User: The target is RNA polymerase, possibly just one domain of it.

Target sequence: MSMEQEVELAKQGDREAFIRLMRQIEQGLYNTARAMVKKDEDIADALQETILKAYKSLDTLREPGFFKTWVYRILINECSTILKRRSRSVTMETLPETQDASDNMASVELRMAVDKLEDQQRIVIILYYFQDMPLKQVADTLQISESAVKTRLYRARKTLMEEIHPAEEGKMNHESI

Starting minibinder: MDSERFQGLLEGVKEIYAGPVPPELIKKEQKLFFEYQDRAIAALFDGDEEEARRILAEAKKKIRELKQ

Folding the sequences together gives this model.
């Protein structure tokens, strides 16, 4: 059964169809929330409001094929609200790995660099690289142009490269003088 | 390569984003949340939003207990 058929059933009150729809995307939603807001309580809050709003607004979804994009849009709005509240207080959130474990240090440095990105840059990295969304879908999800997505990705990549290669920046006396 | 090499670096970040919490704990946490999610959806379709919110609040509490 196609996603479009499941959406139509869910709009008619078929709860099993709605459950099946959510199951198809729930892993990606969870991982996106976790990457955006970081704290377990905030992850749960974002996902809870997303489920409730998706149910309440399902009748407003005019194109069934856009279900995934539409739910992600709801989630990202919820995460953005949480992030705005946190930015008005000290933004030192508890990162999931507060212990620098014996894991690969390059991997830890990469993760920390993504966490330092501005919210708008971080979300395009998450959607494009982590959720494997094409540029058009990222643009649709964020309600911005594809050109804006490309610009944010470019800036995010530049920032990440700067954070990952501090040793190259630390070679200010790279010249032989 | 700059674009493809950079994408390769970010594939490593993708794995890390899943990874500072043990993957087994993440799966258990997610499985628990999704189980409560299904029950909450059923309550929504029964017209009981208050019950759905209670179920989801219970899920949040149970996930907190898993991490302690």
């Amino acid at each position: 059964m196609s996603m479009e058929q499941e959406v139509e059933l869910a709009k008619q009150g078929d709860r099993e169809a709605f459950i099946r729809l959510m199951r198809q995307i729930e892993q990606g939603l969870y991982n996106t929330a976790r990457a955006m807001v970081k704290k377990d309580e905030d992850i749960a809050d974002a996902l809870q409001e997303t489920i409730l709003k998706a149910y309440k607004s399902l009748d407003t979804l005019r194109e069934p094929g856009f279900f995934k994009t539409w739910v992600y849009r709801i989630l990202i709005n919820e995460c953005s609200t949480i992030l705005k509240r946190r930015s008005r207080s000290v933004t030192m959130e508890t990162l999931p790995e507060t212990q620098d474990a014996s894991d690969n240090m390059a991997s830890v440095e990469l993760r920390m660099a993504v966490d330092k990105l501005e919210d708008q840059q971080r979300i395009v990295i998450i959607l494009y690289y982590f959720q494997d969304m094409p540029l058009k879908q990222v643009a649709d999800t964020l309600q911005i142009s594809e050109s804006a997505v490309k610009t944010r990705l470019y800036r995010a990549r530049k920032t990440l490269m700067e954070e990952i290669h501090p040793a190259e920046e630390g070679k200010m006396n790279h010249e032989s003088i | 390569m700059d674009s493809e090499r950079f994408q390769g670096l970010l594939e490593g970040v993708k794995e890390i984003y899943a990874g500072p919490v043990p993957p087994e704990l993440i799966k258990k946490e997610q499985k628990l949340f999704f189980e409560y999610q299904d029950r909450a959806i059923a309550a929504l379709f029964d017209g009981d939003e208050e019950e759905a919110r209670r179920i989801l609040a219970e899920a949040k509490k149970k996930i907190r207990e898993l991490k302690q």

Advisor: Every structure and binding outcome here is a computational prediction, not an experimental measurement.

User: What do L10F, L44E and R64L do to the binder?

Advisor: They are predicted to weaken binding sharply. F10 reaches more of the target's hydrophobic surface, but the pose shifts. E44 trades contact with target L52 for a salt bridge to K56, and L64 loses the bridge to target E41.

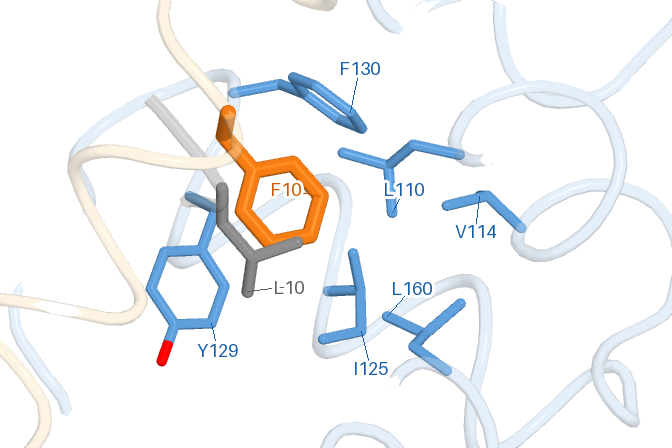
L10F near target L110, Y129 and F130, with the old side chain gray, the new one orange and the target blue. Dashes in these pictures mark polar contacts in a single prediction; only those that persist from model to model count as bonds in the text.

User: What about V13I, F34V and D38G?

Advisor: This variant is predicted to destabilize the complex severely, with no reliable binding mode. Losing F34's contact with target E26 and Y30, or D38's salt bridge to target R23, could contribute.

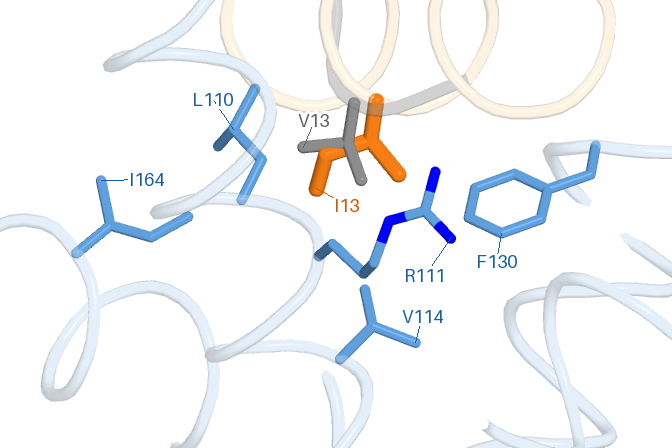
V13I near target L110, V114 and F130.

User: And P22V, F45Y and L56F?

Advisor: These are predicted to strengthen binding, so this variant becomes the parent sequence. Y45 keeps the old ring's contacts and adds a hydrogen bond to the target's A10 backbone. F56 lies against target Q48 and I51, while V22 makes no lasting contact. No swap can be credited alone.

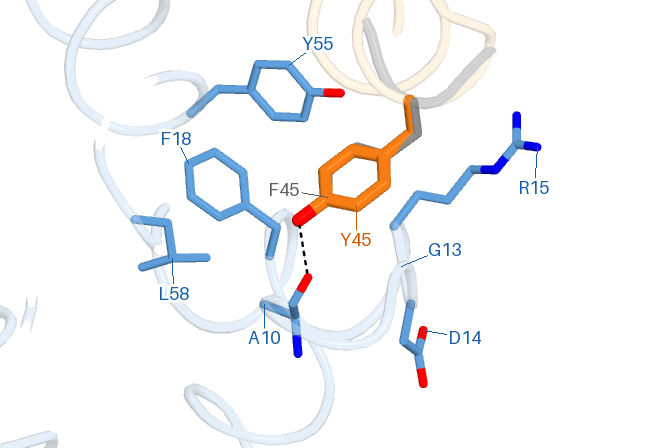
F45Y among target A10, R15, F18 and Y55.

User: From there, how do K14V, Q30W and F34H fare?

Advisor: Together they are predicted to impair binding. V14 gives up the salt bridge to target D132, and W30 the hydrogen bonds to target Q27 and N31. H34 gains a hydrogen bond to target E26 but leaves Y30.

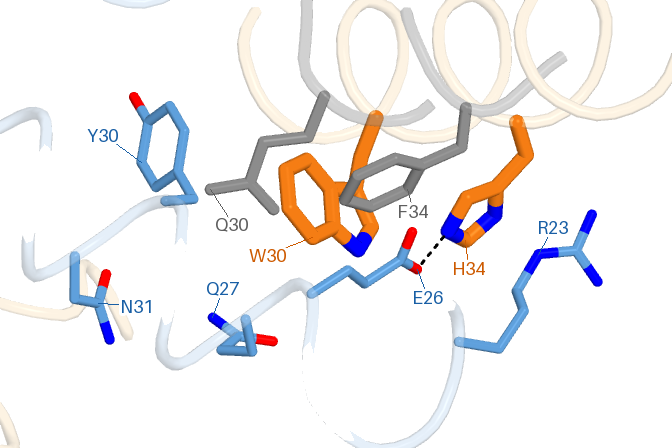
Q30W and F34H beside target E26, Q27 and Y30.

User: What happens with R5Q, L10G, F34L and R64K?

Advisor: Predicted binding is essentially unchanged, so the parent sequence stays. L34 still touches target E26, K64 loses the bridge to target E41, and Q5 has no steady partner. G10 only grazes target Y129, but binder L9 and V13 now meet that ring, perhaps compensating.

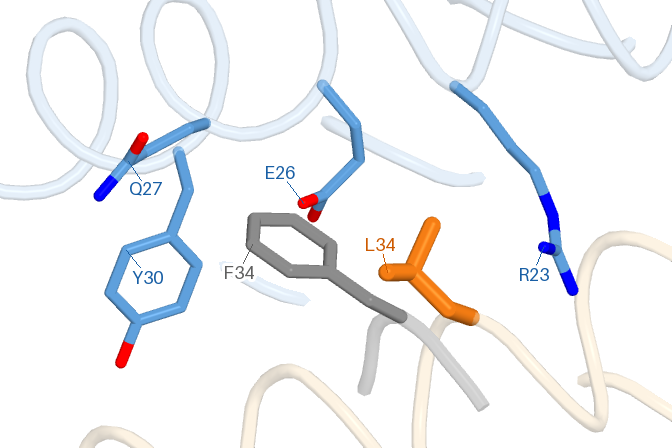
F34L near target E26 and Y30.

User: How about A18N, A42F and L44F?

Advisor: The set is predicted to diminish binding greatly. Yet N18 adds hydrogen bonds, F42 reaches target I19, and F44 retains target L52 and Y55. Binder I41 loses target M22, so the bulky rings may disturb helix 2's fit.

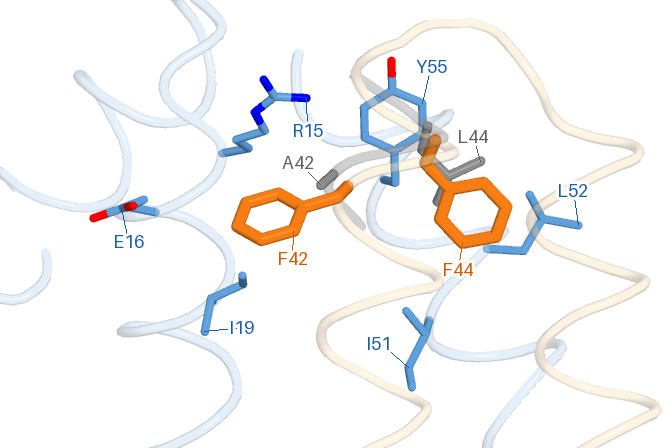
L44F and A42F near target R15, I19, L52 and Y55.

User: And L44F with A42V, R53Y and R64G?

Advisor: Again, they are predicted to weaken binding substantially. V42 and F44 keep their partners, while Y53 and G64 lose salt bridges to target E49 and E41. The recurring L44F is suspect, though its contacts don't show why.

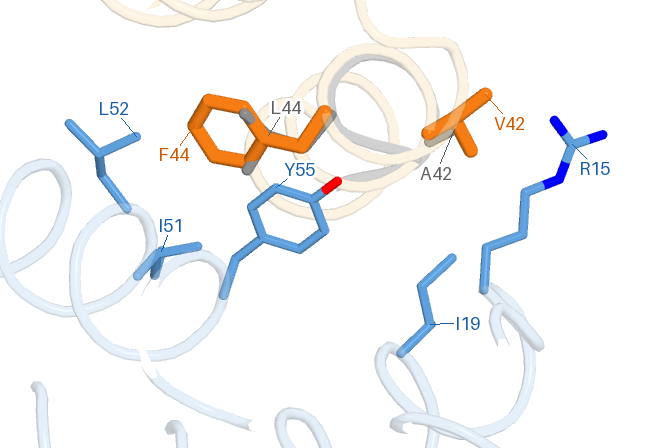
L44F and A42V near target R15, L52 and Y55.

User: What do E29D, D38F and L44F give?

Advisor: They are predicted to destabilize the complex heavily, leaving its arrangement uncertain. D29 keeps the negative charge that sat near target D40, and F38 cannot form a salt bridge with target R23.

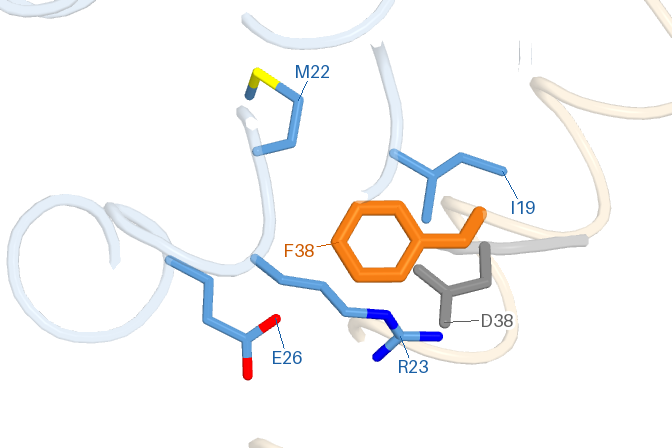
D38F near target R23 and E26.

User: What about V13L, Y17F and Q30M?

Advisor: Binding is predicted to hold steady. L13 and F17 both add contact with target V114, and M30 meets target Q27 and Y30. The lost side-chain hydrogen bonds, from Y17 to target D115 and Q30 to target Q27 and N31, seem dispensable here.

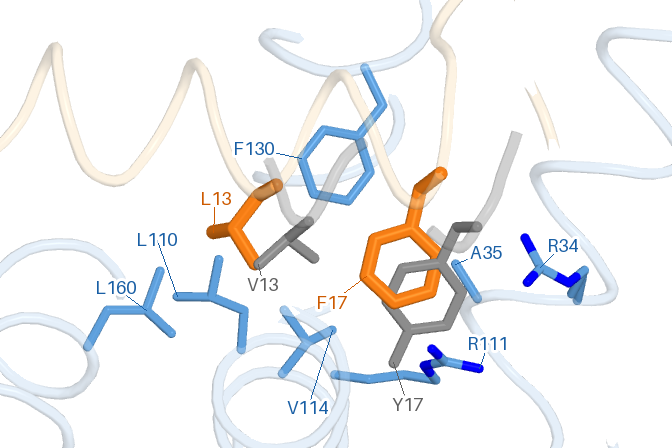
Y17F and V13L near target A35, L110, V114 and F130.

User: And F6W, Q30A and I41F?

Advisor: This combination is predicted to impair binding. W6 adds target I125 and Y129, while A30 keeps only target Y30. F41 exchanges target F18 for R23, the pose moves, and binder L44 loses target L52. The ring may be too large for I41's site.

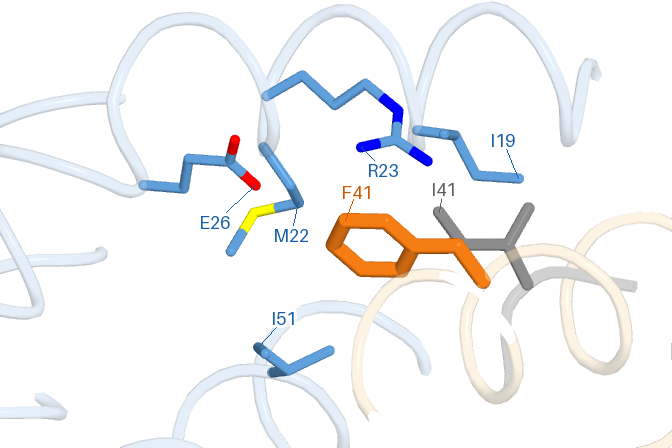
I41F near target I19, M22 and I51, with the old binder laid onto the new pose.

User: How do Q30H, D38S and I41V compare?

Advisor: They are predicted to diminish binding steeply. H30 drops its hydrogen bonds, S38 loses the bridge to target R23, and V41 no longer reaches target M22 or I51. Valine may underfill that hydrophobic site.

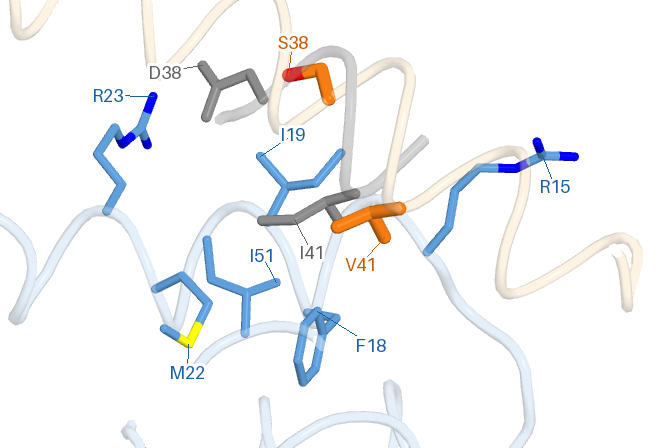
I41V and D38S near target I19, M22, R23 and I51.

User: What about F34V, Q37F and D38G?

Advisor: The swaps are predicted to impair binding severely, and no dependable pose emerges. They remove the side chains bonding to target E26 and R23, probably leaving that charged patch without polar partners.

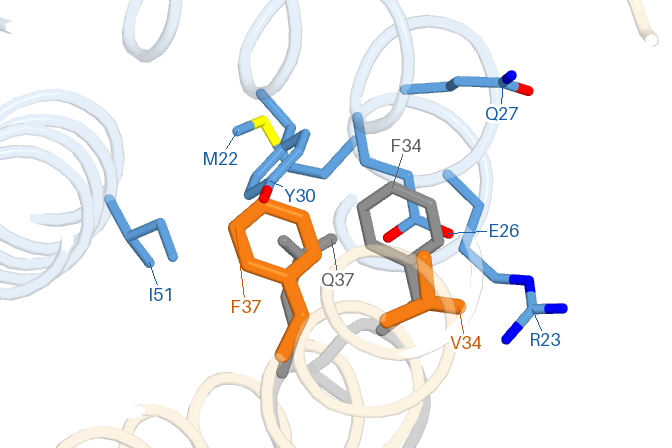
Q37F and F34V near target R23, E26 and Y30.

User: And M1L, L9Q, E29I and F33I?

Advisor: This variant is predicted to boost binding and becomes the parent sequence. I29 removes a negative charge beside target D40, plausibly easing repulsion. I33 nestles against target Y30 and A44, Q9 trades hydrophobic contacts for a hydrogen bond to target E168, and L1 stays uninvolved. Their separate contributions are unknown.

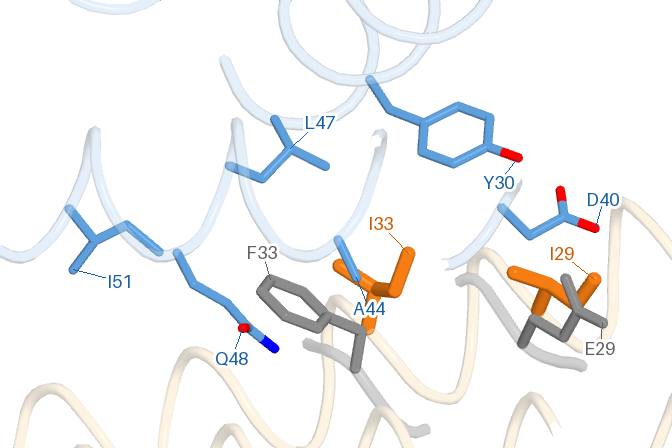
F33I and E29I near target Y30, D40 and A44.

User: What do A18R, F34H and K67S do to that?

Advisor: They are predicted to weaken binding. R18 gains a salt bridge to target D132, but S67 reduces the bridge with target D40 to a hydrogen bond. H34 again leaves target Y30, and may be too polar here.

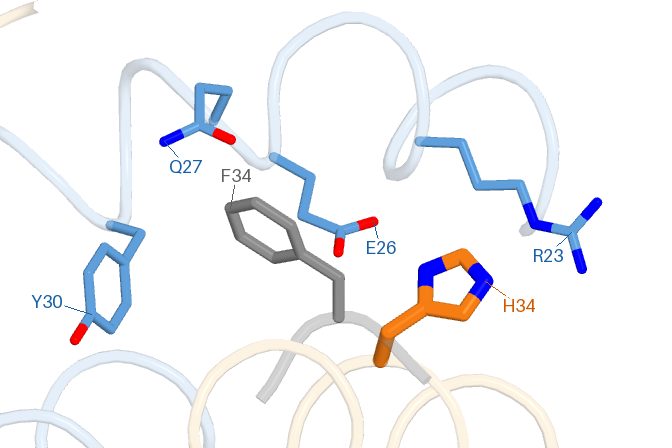
F34H near target R23, E26 and Y30.

User: How about L10I, V13I and A18M?

Advisor: No real change in binding is predicted, although I10 adds target F130, I13 adds target V114, and M18 spreads over target N31, F130 and Q131.

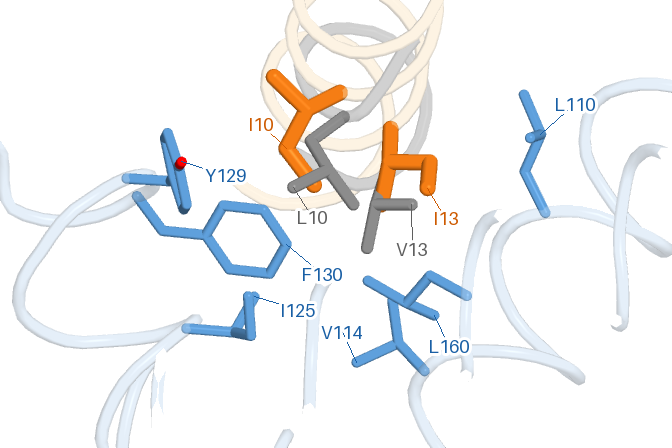
V13I and L10I near target V114, Y129 and F130.

User: And V13I and A18M with I26S?

Advisor: Predicted binding again stays level. I13 reaches target S107 and R111, and M18 meets target N31 and F130, while S26 loses target R34 and only brushes Y30. V13I looks tolerated, which points to F34V or D38G in its earlier variant.

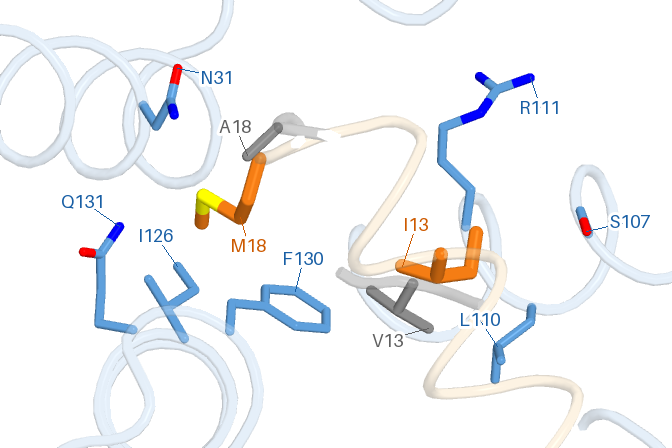
V13I and A18M near target N31, L110 and F130.

User: What about A18F, A42L and F56H?

Advisor: They are predicted to leave binding much the same. H56 trades target I51 and L52 for A44 and a hydrogen bond to D45. Binder F18 meets target F130, and L42 touches target R15 and I19. Position 42 apparently accepts some bulk, adding to the suspicion of L44F.

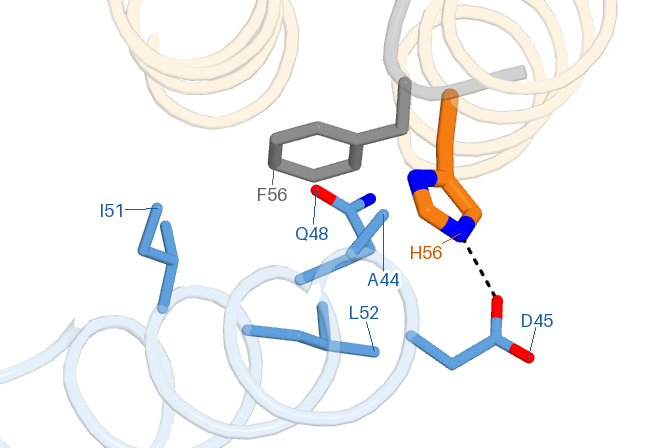
F56H near target A44, D45 and Q48.

User: And L10I, V13L, Y17F and Y45F?

Advisor: The complex is predicted to be about as stable as before. I10, L13 and F17 stay against target Y129 or F130. F45 loses only the hydrogen bond to target A10, suggesting the ring matters more than the hydroxyl.

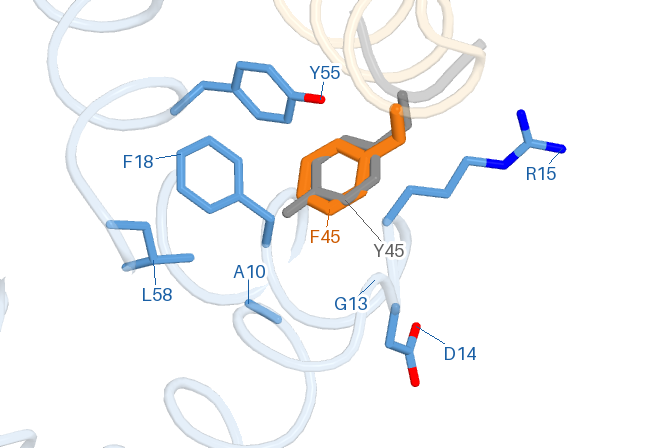
Y45F among target A10, R15, F18 and Y55.

User: Which design comes out best, and what does this target want?

Advisor: The best carries M1L, L9Q, P22V, E29I, F33I, F45Y and L56F, and is predicted to improve binding over the start.

Final sequence: LDSERFQGQLEGVKEIYAGPVVPELIKKIQKLIFEYQDRAIAALYDGDEEEARRIFAEAKKKIRELKQ

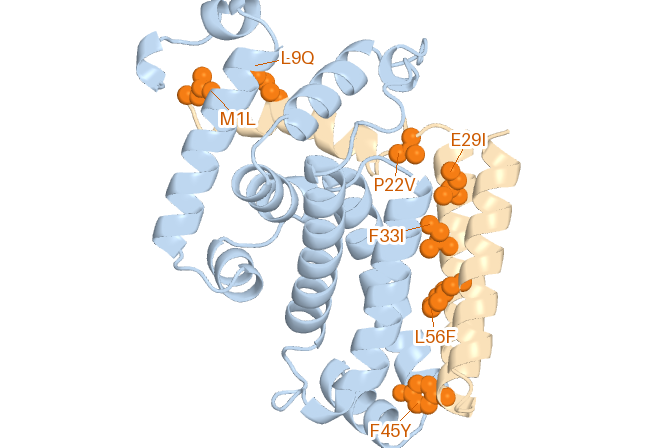
The final complex, with the target pale blue, the binder pale orange and changed side chains as orange spheres.

The predictions favor a closely fitted helix 2: isoleucine at 41 against target F18, I19, M22 and I51, leucine at 44 against target L52 and Y55, and an aromatic ring at 45. They also favor D38 paired with target R23, Q37 with target E26, and phenylalanine or leucine at 34. Both gains come in sets, one including F56 and the other I29 and I33, with 29 uncharged beside target D40.

Helix 1 covers the target's L110, Y129 and F130 patch and accepts several hydrophobic side chains at 13 and 17, though extra contact there brings no predicted gain.

The predictions argue against replacing D38, I41 or L44, and against valine or histidine at 34. Every variant doing so fares worse, although none tests such a swap alone.